A phenylalanine on a target helix sits at the heart of this site, with leucines and charged side chains around it. The target is a Stage 0 sporulation protein A homolog from the Terrabacteria group, and a 79-residue minibinder meets it with two helices. All structures and binding effects here are computed predictions, not experimental findings.

Target: MERKKVILIEDEVKLARFVELELRYEGYDVTVCHDGREGLQMVTDGNYDMILLDLMLPGLTGIEICRRVRKFSNVPIIMLTAKDETMDKVAGLDSGADDYLTKPFAIEELLARMRVAFKHAHAGGAKKVILEVQGLEIDTDKRMVTVNGTVVDLTKKEYELLLYLVQNKNIVLSREQILNEVWGYSYIGETNVVDVYIRYLRSKIDEAFGIKYIHTIRGVGYYVKDE

Starting binder: QEELLKVLKKQYLALARQANAFQRYIIESAEEEDEDMDEEEKEEEDAAIEAEMEALFPAYHPVKTAYYQVKAEIEAARQ

Folding the sequences together gives this model.
Amino acid sequence: MERKKVILIEDEVKLARFVELELRYEGYDVTVCHDGREGLQMVTDGNYDMILLDLMLPGLTGIEICRRVRKFSNVPIIMLTAKDETMDKVAGLDSGADDYLTKPFAIEELLARMRVAFKHAHAGGAKKVILEVQGLEIDTDKRMVTVNGTVVDLTKKEYELLLYLVQNKNIVLSREQILNEVWGYSYIGETNVVDVYIRYLRSKIDEAFGIKYIHTIRGVGYYVKDE
Amino acid sequence: QEELLKVLKKQYLALARQANAFQRYIIESAEEEDEDMDEEEKEEEDAAIEAEMEALFPAYHPVKTAYYQVKAEIEAARQ
Repeated sequence: MERKKVILIEDEVKLARFVELELRYEGYDVTVCHDGREGLQMVTDGNYDMILLDLMLPGLTGIEICRRVRKFSNVPIIMLTAKDETMDKVAGLDSGADDYLTKPFAIEELLARMRVAFKHAHAGGAKKVILEVQGLEIDTDKRMVTVNGTVVDLTKKEYELLLYLVQNKNIVLSREQILNEVWGYSYIGETNVVDVYIRYLRSKIDEAFGIKYIHTIRGVGYYVKDE
Repeated sequence: QEELLKVLKKQYLALARQANAFQRYIIESAEEEDEDMDEEEKEEEDAAIEAEMEALFPAYHPVKTAYYQVKAEIEAARQ
């Protein structure tokens, strides 16, 4: 049973419980948090499909939480605002929120906006989040890799290397470019670590699925080919 | 079946309006508690709000579910 996971960050306990009960009756897996700092920590540590976020929170403001989340995630965020917070709505949208809703709100309007936000994350807005090459897909929000629908389990560095190659598909990347981007300019180890991790990726992807994704141009570097 | 759908729709919308009015009450009550209530009054208000939630949602959601179920059955029958 696959339920969408929603976190509600709202300091007013009775309102949060009202919204929580409505969402649970609609079949959502709901987590509630009443503090902004704790809420940000939970979003950072967890994998939620949507964030419902009040602007006025103890700890961190909703705007600041949204800005911090957008540094690492495109998860749908709907801001919940008080009626007299019009200027905060503009700042909320400028911080990367997907929508906002003024309290009090009709629960059916919240549900409709949630459905729209999920739809946009899945279809149009997800094109920049989902990278695809010949049945290999990378979901950058979930940090999940599939080949023809089968999940591939990669280490952090293997994922980062694959992502860099796919983001630059059809472009030959030198060992030094890869080293600098994936391991960083301050990396003091040997450049052959790139070759080792290419071998790891080929074992888990090319060899496992019988499709050549990662190509070598001897003396030049590596690339992923779109054909 | 269409008469049943009309009855369910009317009930569903009435309960939805009641739920929305209750949400407004929760918000307004929280604002007033900060200014005018002593601790005993706050505890009584909190208990009343909790009791209303426990009464409202079991009444509301079965009607909503029945409405959408009957609506889907009518649409399927029309092919």

That phenylalanine is target Phe18, surrounded by binder Phe22, Gln23 and Ile26 from the first helix and Met53 and Phe57 from the second. Each mutant is made from, and compared with, the best design so far.

## Mutant 1: Ala19Leu

Ala19Leu, in the first helix, is predicted to be very helpful and is carried forward. The alanine only grazes target Phe18, whereas leucine rests against it. The longer hydrophobic side chain probably fills spare room beside the ring.

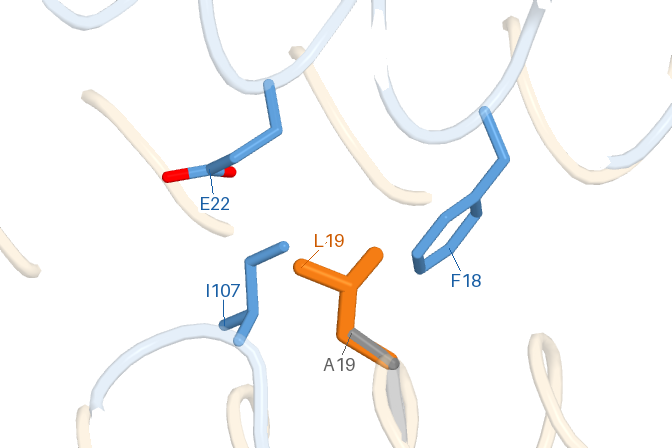
Ala19Leu, with the old side chain gray, the new one orange, and target Phe18, Glu22 and Ile107 blue. The close-ups each come from a single predicted structure, whose polar contacts are dashed; a bond that most other predictions lack is treated as absent in the text.

## Mutant 2: Tyr60His

In the second helix, Tyr60His is predicted to be very harmful and is dropped. The tyrosine hydrogen-bonds to target Glu108, which the shorter histidine may not reach. The mutant cannot be placed reliably on the target, so its contacts are unknown.

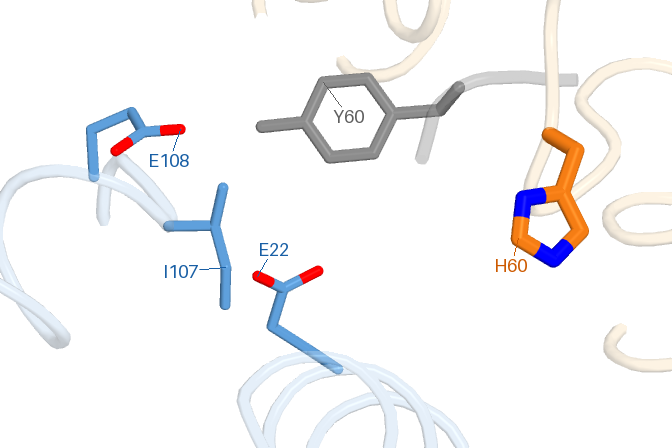
Tyr60His overlaid on the earlier pose, near target Glu22, Ile107 and Glu108.

## Mutant 3: Gln23Met, Ile26Lys, Pro58Trp

Together, Gln23Met, Ile26Lys and Pro58Trp are predicted to be severely harmful. No dependable binding arrangement emerges. Methionine lacks the amide with which binder Gln23 bonds to the backbone of target Phe105, and lysine brings a positive charge beside target Lys14, Leu15 and Phe18. Either could contribute, as could the bulky tryptophan.

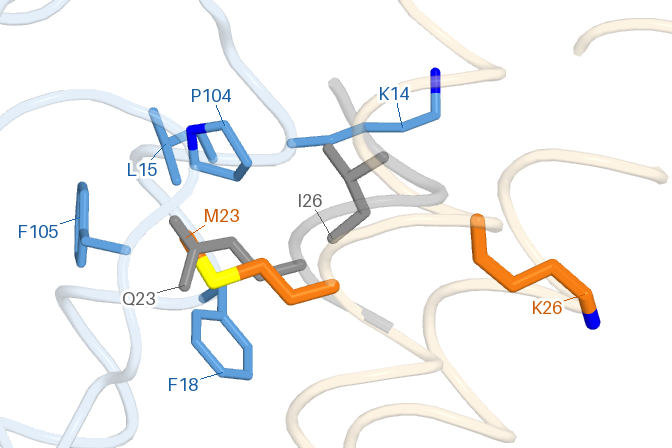
Gln23Met and Ile26Lys among target Lys14, Leu15, Phe18, Pro104 and Phe105.

## Mutant 4: Ile26Leu, Phe57Ala, Tyr67Phe

The prediction for Ile26Leu with Phe57Ala and Tyr67Phe is strongly harmful. Binder Phe57 covers target Phe18, Leu21, Glu22 and Tyr25, while alanine keeps only Tyr25. Binder Leu26 also loses target Leu15, and position 67 makes no lasting contact either way. Thinner hydrophobic packing is the likely cost.

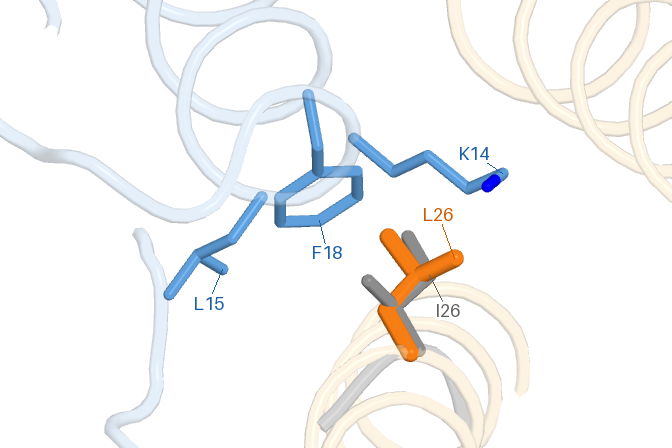
Ile26Leu beside target Lys14, Leu15 and Phe18.

## Mutant 5: Ile26Glu, Ile27Pro, His61Asn

Combining Ile26Glu, Ile27Pro and His61Asn is predicted to be very harmful. The binder's placement becomes uncertain, leaving only chemistry to go on. Glutamate puts a charge against target Leu15 and Phe18, proline may distort the first helix, and asparagine lacks the ring that histidine offers target Tyr25.

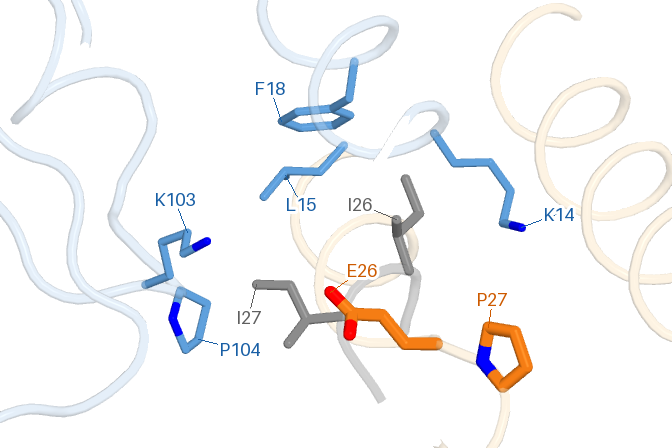
Ile26Glu and Ile27Pro overlaid on the earlier pose, with target Lys14, Leu15, Phe18, Lys103 and Pro104.

## Mutant 6: Gln23Arg, Phe57Met, Lys64Gly

Gln23Arg, Phe57Met and Lys64Gly are predicted to be highly harmful as a set. There is no trustworthy pose to inspect. The edits replace the amide bonded to target Phe105, the ring against target Phe18 and the charge paired with target Glu26 and Glu108, so the blame cannot be divided.

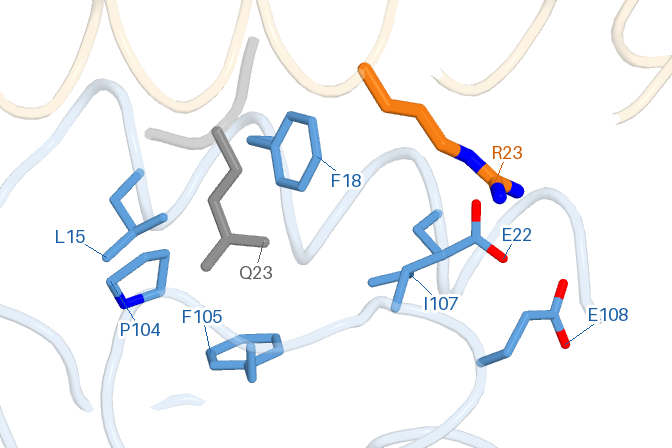
Gln23Arg overlaid on the earlier pose, with target residues including Leu15, Phe18, Pro104 and Phe105.

## Mutant 7: Lys9Arg, Leu13Lys, Pro58Gly

Together, Lys9Arg, Leu13Lys and Pro58Gly are predicted to be helpful, and all are kept. Binder positions 9 and 13, previously without stable contacts, now reach a target loop: Arg9 brushes target Tyr187 and Gly189, and Lys13 hydrogen-bonds to the backbone of target Tyr185. Binder Gly58 gives up a faint contact with target Tyr25, while binder His61 and Lys64 engage that tyrosine more fully. These gains may outweigh some lost packing elsewhere, though no single edit can take the credit.

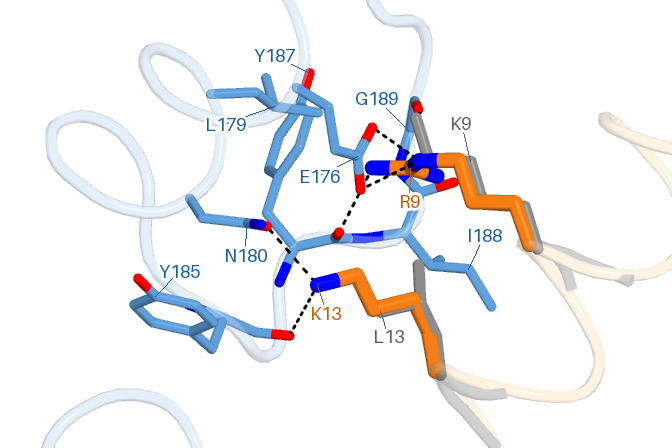
Lys9Arg and Leu13Lys, with the old binder overlaid on the new pose, near target Glu176, Asn180, Tyr185, Tyr187 and Gly189.

## Mutant 8: Arg9Glu, Gln23Met, Phe57Ser

A very harmful effect is predicted for Arg9Glu with Gln23Met and Phe57Ser. Binder Met23 still lies against target Leu15, Phe18 and Phe105, but the backbone hydrogen bond is gone. Binder Ser57 bonds to target Glu22 yet loses Phe18, and binder Glu9 no longer reaches the target loop. Each loss could play a part.

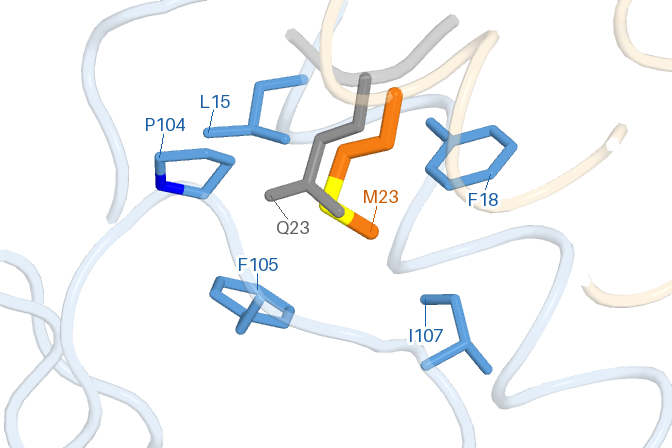
Gln23Met among target Leu15, Phe18, Pro104, Phe105 and Ile107.

## Mutant 9: Ile27Val, Lys64Trp, Lys71Leu

Ile27Val, Lys64Trp and Lys71Leu are jointly predicted to be strongly harmful. Binder Lys64 forms salt bridges with target Glu22, Glu26 and Glu108, whereas tryptophan merely leans on Glu26. Binder Val27 trades target Lys103 and Pro104 for Leu15, and binder His61 loses its hydrogen bonds. Leaving the acidic cluster without its countercharge plausibly contributes.

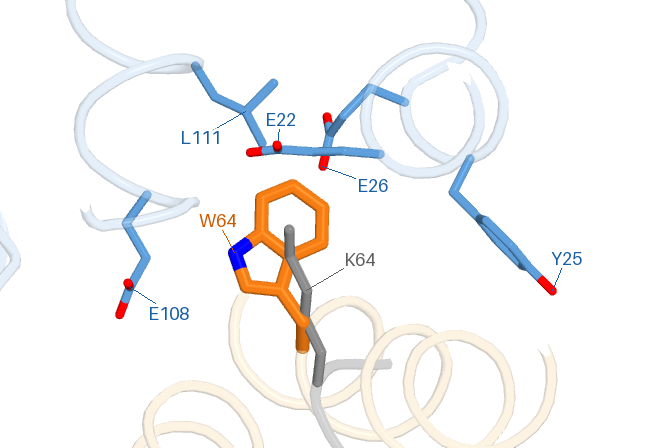
Lys64Trp near target Glu22, Tyr25, Glu26, Glu108 and Leu111.

## Mutant 10: Tyr12Phe

Tyr12Phe is predicted to be harmless, leaving the design essentially level, and is not adopted. The ring still touches target Glu108 but cannot hydrogen-bond to it, and binder Asn20 loses its bond to the backbone of target Ile107. Neither bond appears essential.

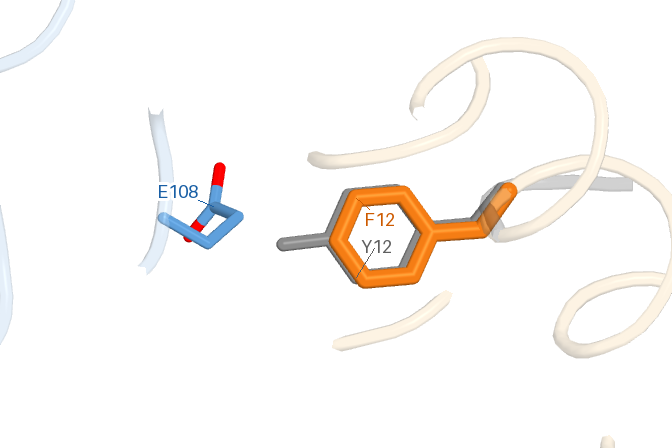
Tyr12Phe beside target Glu108.

## Mutant 11: Asn20Tyr, Tyr67Phe

Pairing Asn20Tyr with Tyr67Phe is predicted to be helpful, and both join the best design so far. Binder position 20 exchanges target Ala106 and the Ile107 backbone bond for packing against Pro104 and Phe105. Binder Leu19, Phe57 and Tyr60 close around target Ile107, although binder Ile26 leaves target Phe18. Position 67 only skims target Glu176, before and after. The added hydrophobic contact is a reasonable explanation, but the edits are not separated.

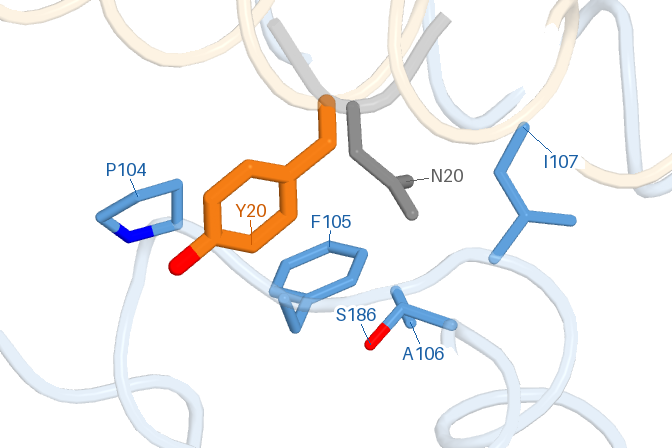
Asn20Tyr near target Pro104, Phe105, Ala106, Ile107 and Ser186.

## Mutant 12: Phe22Tyr, Phe57Leu, Lys64Gln

The combination of Phe22Tyr, Phe57Leu and Lys64Gln is predicted to be severely harmful. Binder Tyr22 comes away from target Phe18, and binder Leu57 keeps target Phe18 and Leu21 but loses Glu22 and Ile107. Neutral glutamine cannot replace the lysine's salt bridges. Packing and charge pairing seem to suffer together.

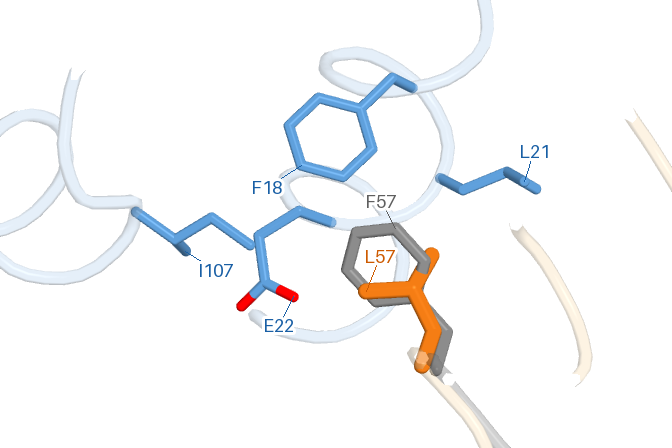
Phe57Leu among target Phe18, Leu21, Glu22 and Ile107.

## Mutant 13: Glu54Val, Val70Thr

Glu54Val and Val70Thr are predicted to be harmless but bring no real gain, so they are left behind. Neither second-helix position holds a contact with the target before or after, which fits. Binder Tyr60 slips off target Ile107 at no evident cost.

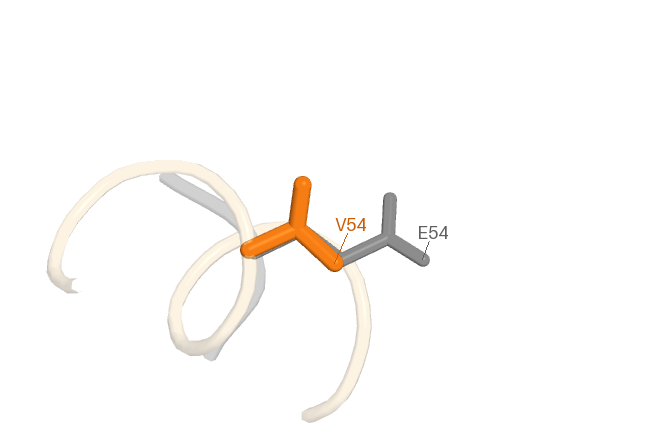
Glu54Val, with no target residue close enough to draw.

## Mutant 14: Glu54Val, Tyr60His

With Tyr60His as its partner, Glu54Val gives a mutant predicted to be very harmful. Histidine keeps neither the tyrosine's bond to target Glu108 nor its contact with Ile107, and binder Leu19 also leaves that isoleucine. Since Glu54Val is tolerated in mutant 13 and Tyr60His is harmful alone, the histidine is the likely cause.

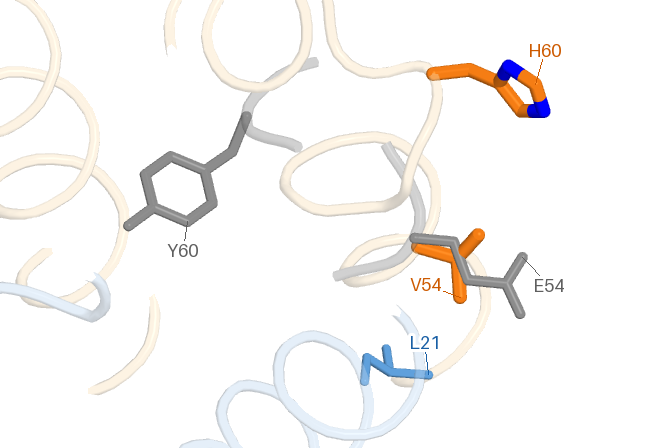
Tyr60His and Glu54Val with target Leu21, the old binder overlaid on the new pose.

## Mutant 15: Ala16His, Ser29Leu

For Ala16His with Ser29Leu the prediction is harmless, with little change, and neither is kept. Binder His16 newly meets target Ala106 and Glu108, bonding to the latter's backbone, while position 29 stays out of contact. However, binder Tyr12 loses its bond to target Glu108, and binder Leu19 and Phe57 lose target Ile107. Gains and losses may cancel.

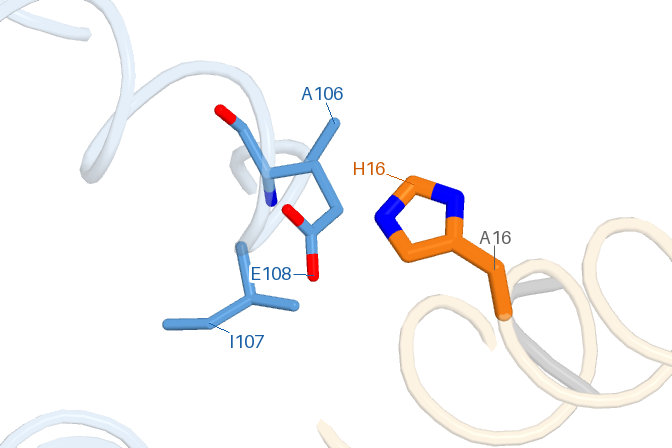
Ala16His near target Ala106, Ile107 and Glu108.

## Mutant 16: Tyr20Asp, Gln23Met, Tyr60Lys

Tyr20Asp, Gln23Met and Tyr60Lys together are predicted to be highly harmful. The complex cannot be modelled with confidence. All the replaced side chains hold the target stretch from Pro104 to Glu108, so losing both rings and the amide probably undermines that grip.

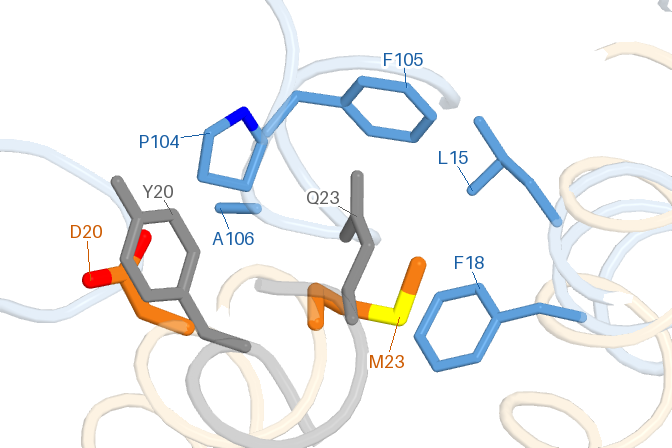
Gln23Met and Tyr20Asp overlaid on the earlier pose, with target Leu15, Phe18, Pro104, Phe105 and Ala106.

## Mutant 17: His61Val

His61Val is predicted to be harmful and is set aside. Valine still touches target Tyr25, but the hydrogen bonds to target Glu22 and Tyr25 disappear, and binder Lys64 and Thr65 also lose that tyrosine. New packing elsewhere apparently cannot make up for this polar network.

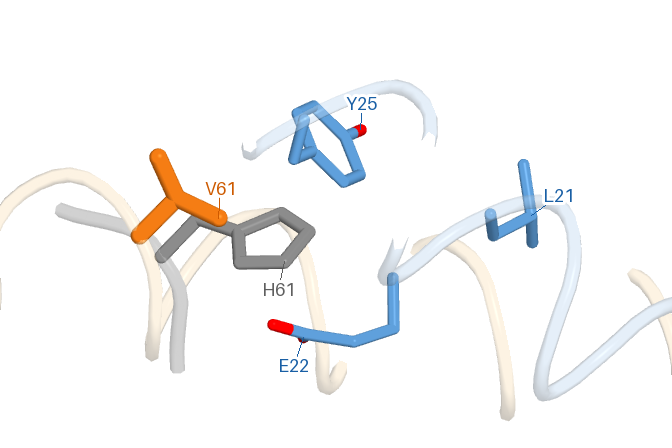
His61Val beside target Leu21, Glu22 and Tyr25.

## The resulting design

The best design overall is mutant 11, predicted to be far better than the start. It carries Lys9Arg, Leu13Lys, Ala19Leu, Asn20Tyr, Pro58Gly and Tyr67Phe, and its interface is modelled with confidence.

Final binder: QEELLKVLRKQYKALARQLYAFQRYIIESAEEEDEDMDEEEKEEEDAAIEAEMEALFGAYHPVKTAFYQVKAEIEAARQ

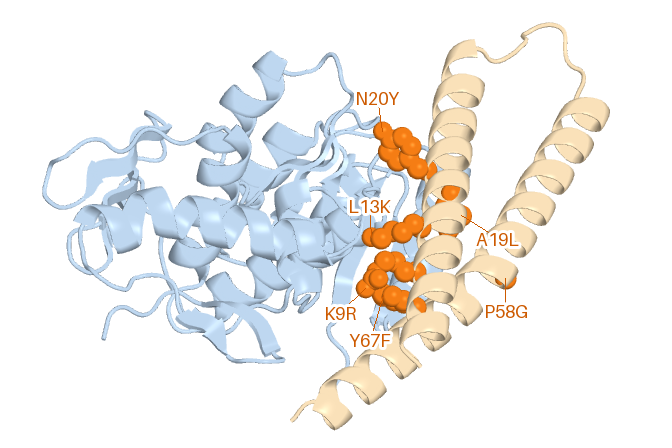
The whole final complex, with the target pale blue, the binder pale orange and side chains that differ from the start as orange spheres.

## What this target wants

The predictions favor generous hydrophobic cover over target Leu15, Phe18, Leu21 and Ile107, supplied by binder Leu19, Phe22, Ile26, Met53 and Phe57. Leucine at 19 is the one gain traced to a single edit. Along target Lys103 to Glu108, they favor binder Tyr20 and Ile27 for packing, Gln23 for its backbone hydrogen bond, and Tyr60 for its reach to the glutamate.

Around that core, the favored side chains are polar and complementary in charge. Binder His61 bonds to target Glu22 and Tyr25, and binder Lys64 answers target Glu22, Glu26 and Glu108. Binder Asp46 and Glu50 pair with target Lys14 and Arg17, though no edit tests them. In the final model, binder Arg9 pairs with target Glu176 and Glu190, and binder Lys13 bonds to target Asn180 and the Tyr185 backbone.

Binder positions 12, 16, 29, 54 and 70 tolerate the edits tried. The predictions argue directly against histidine at 60 and valine at 61. On the evidence of combined edits only, they also discourage replacing binder Gln23, shrinking Phe57, putting a charge at 26 or proline at 27, and removing the positive charge at 64.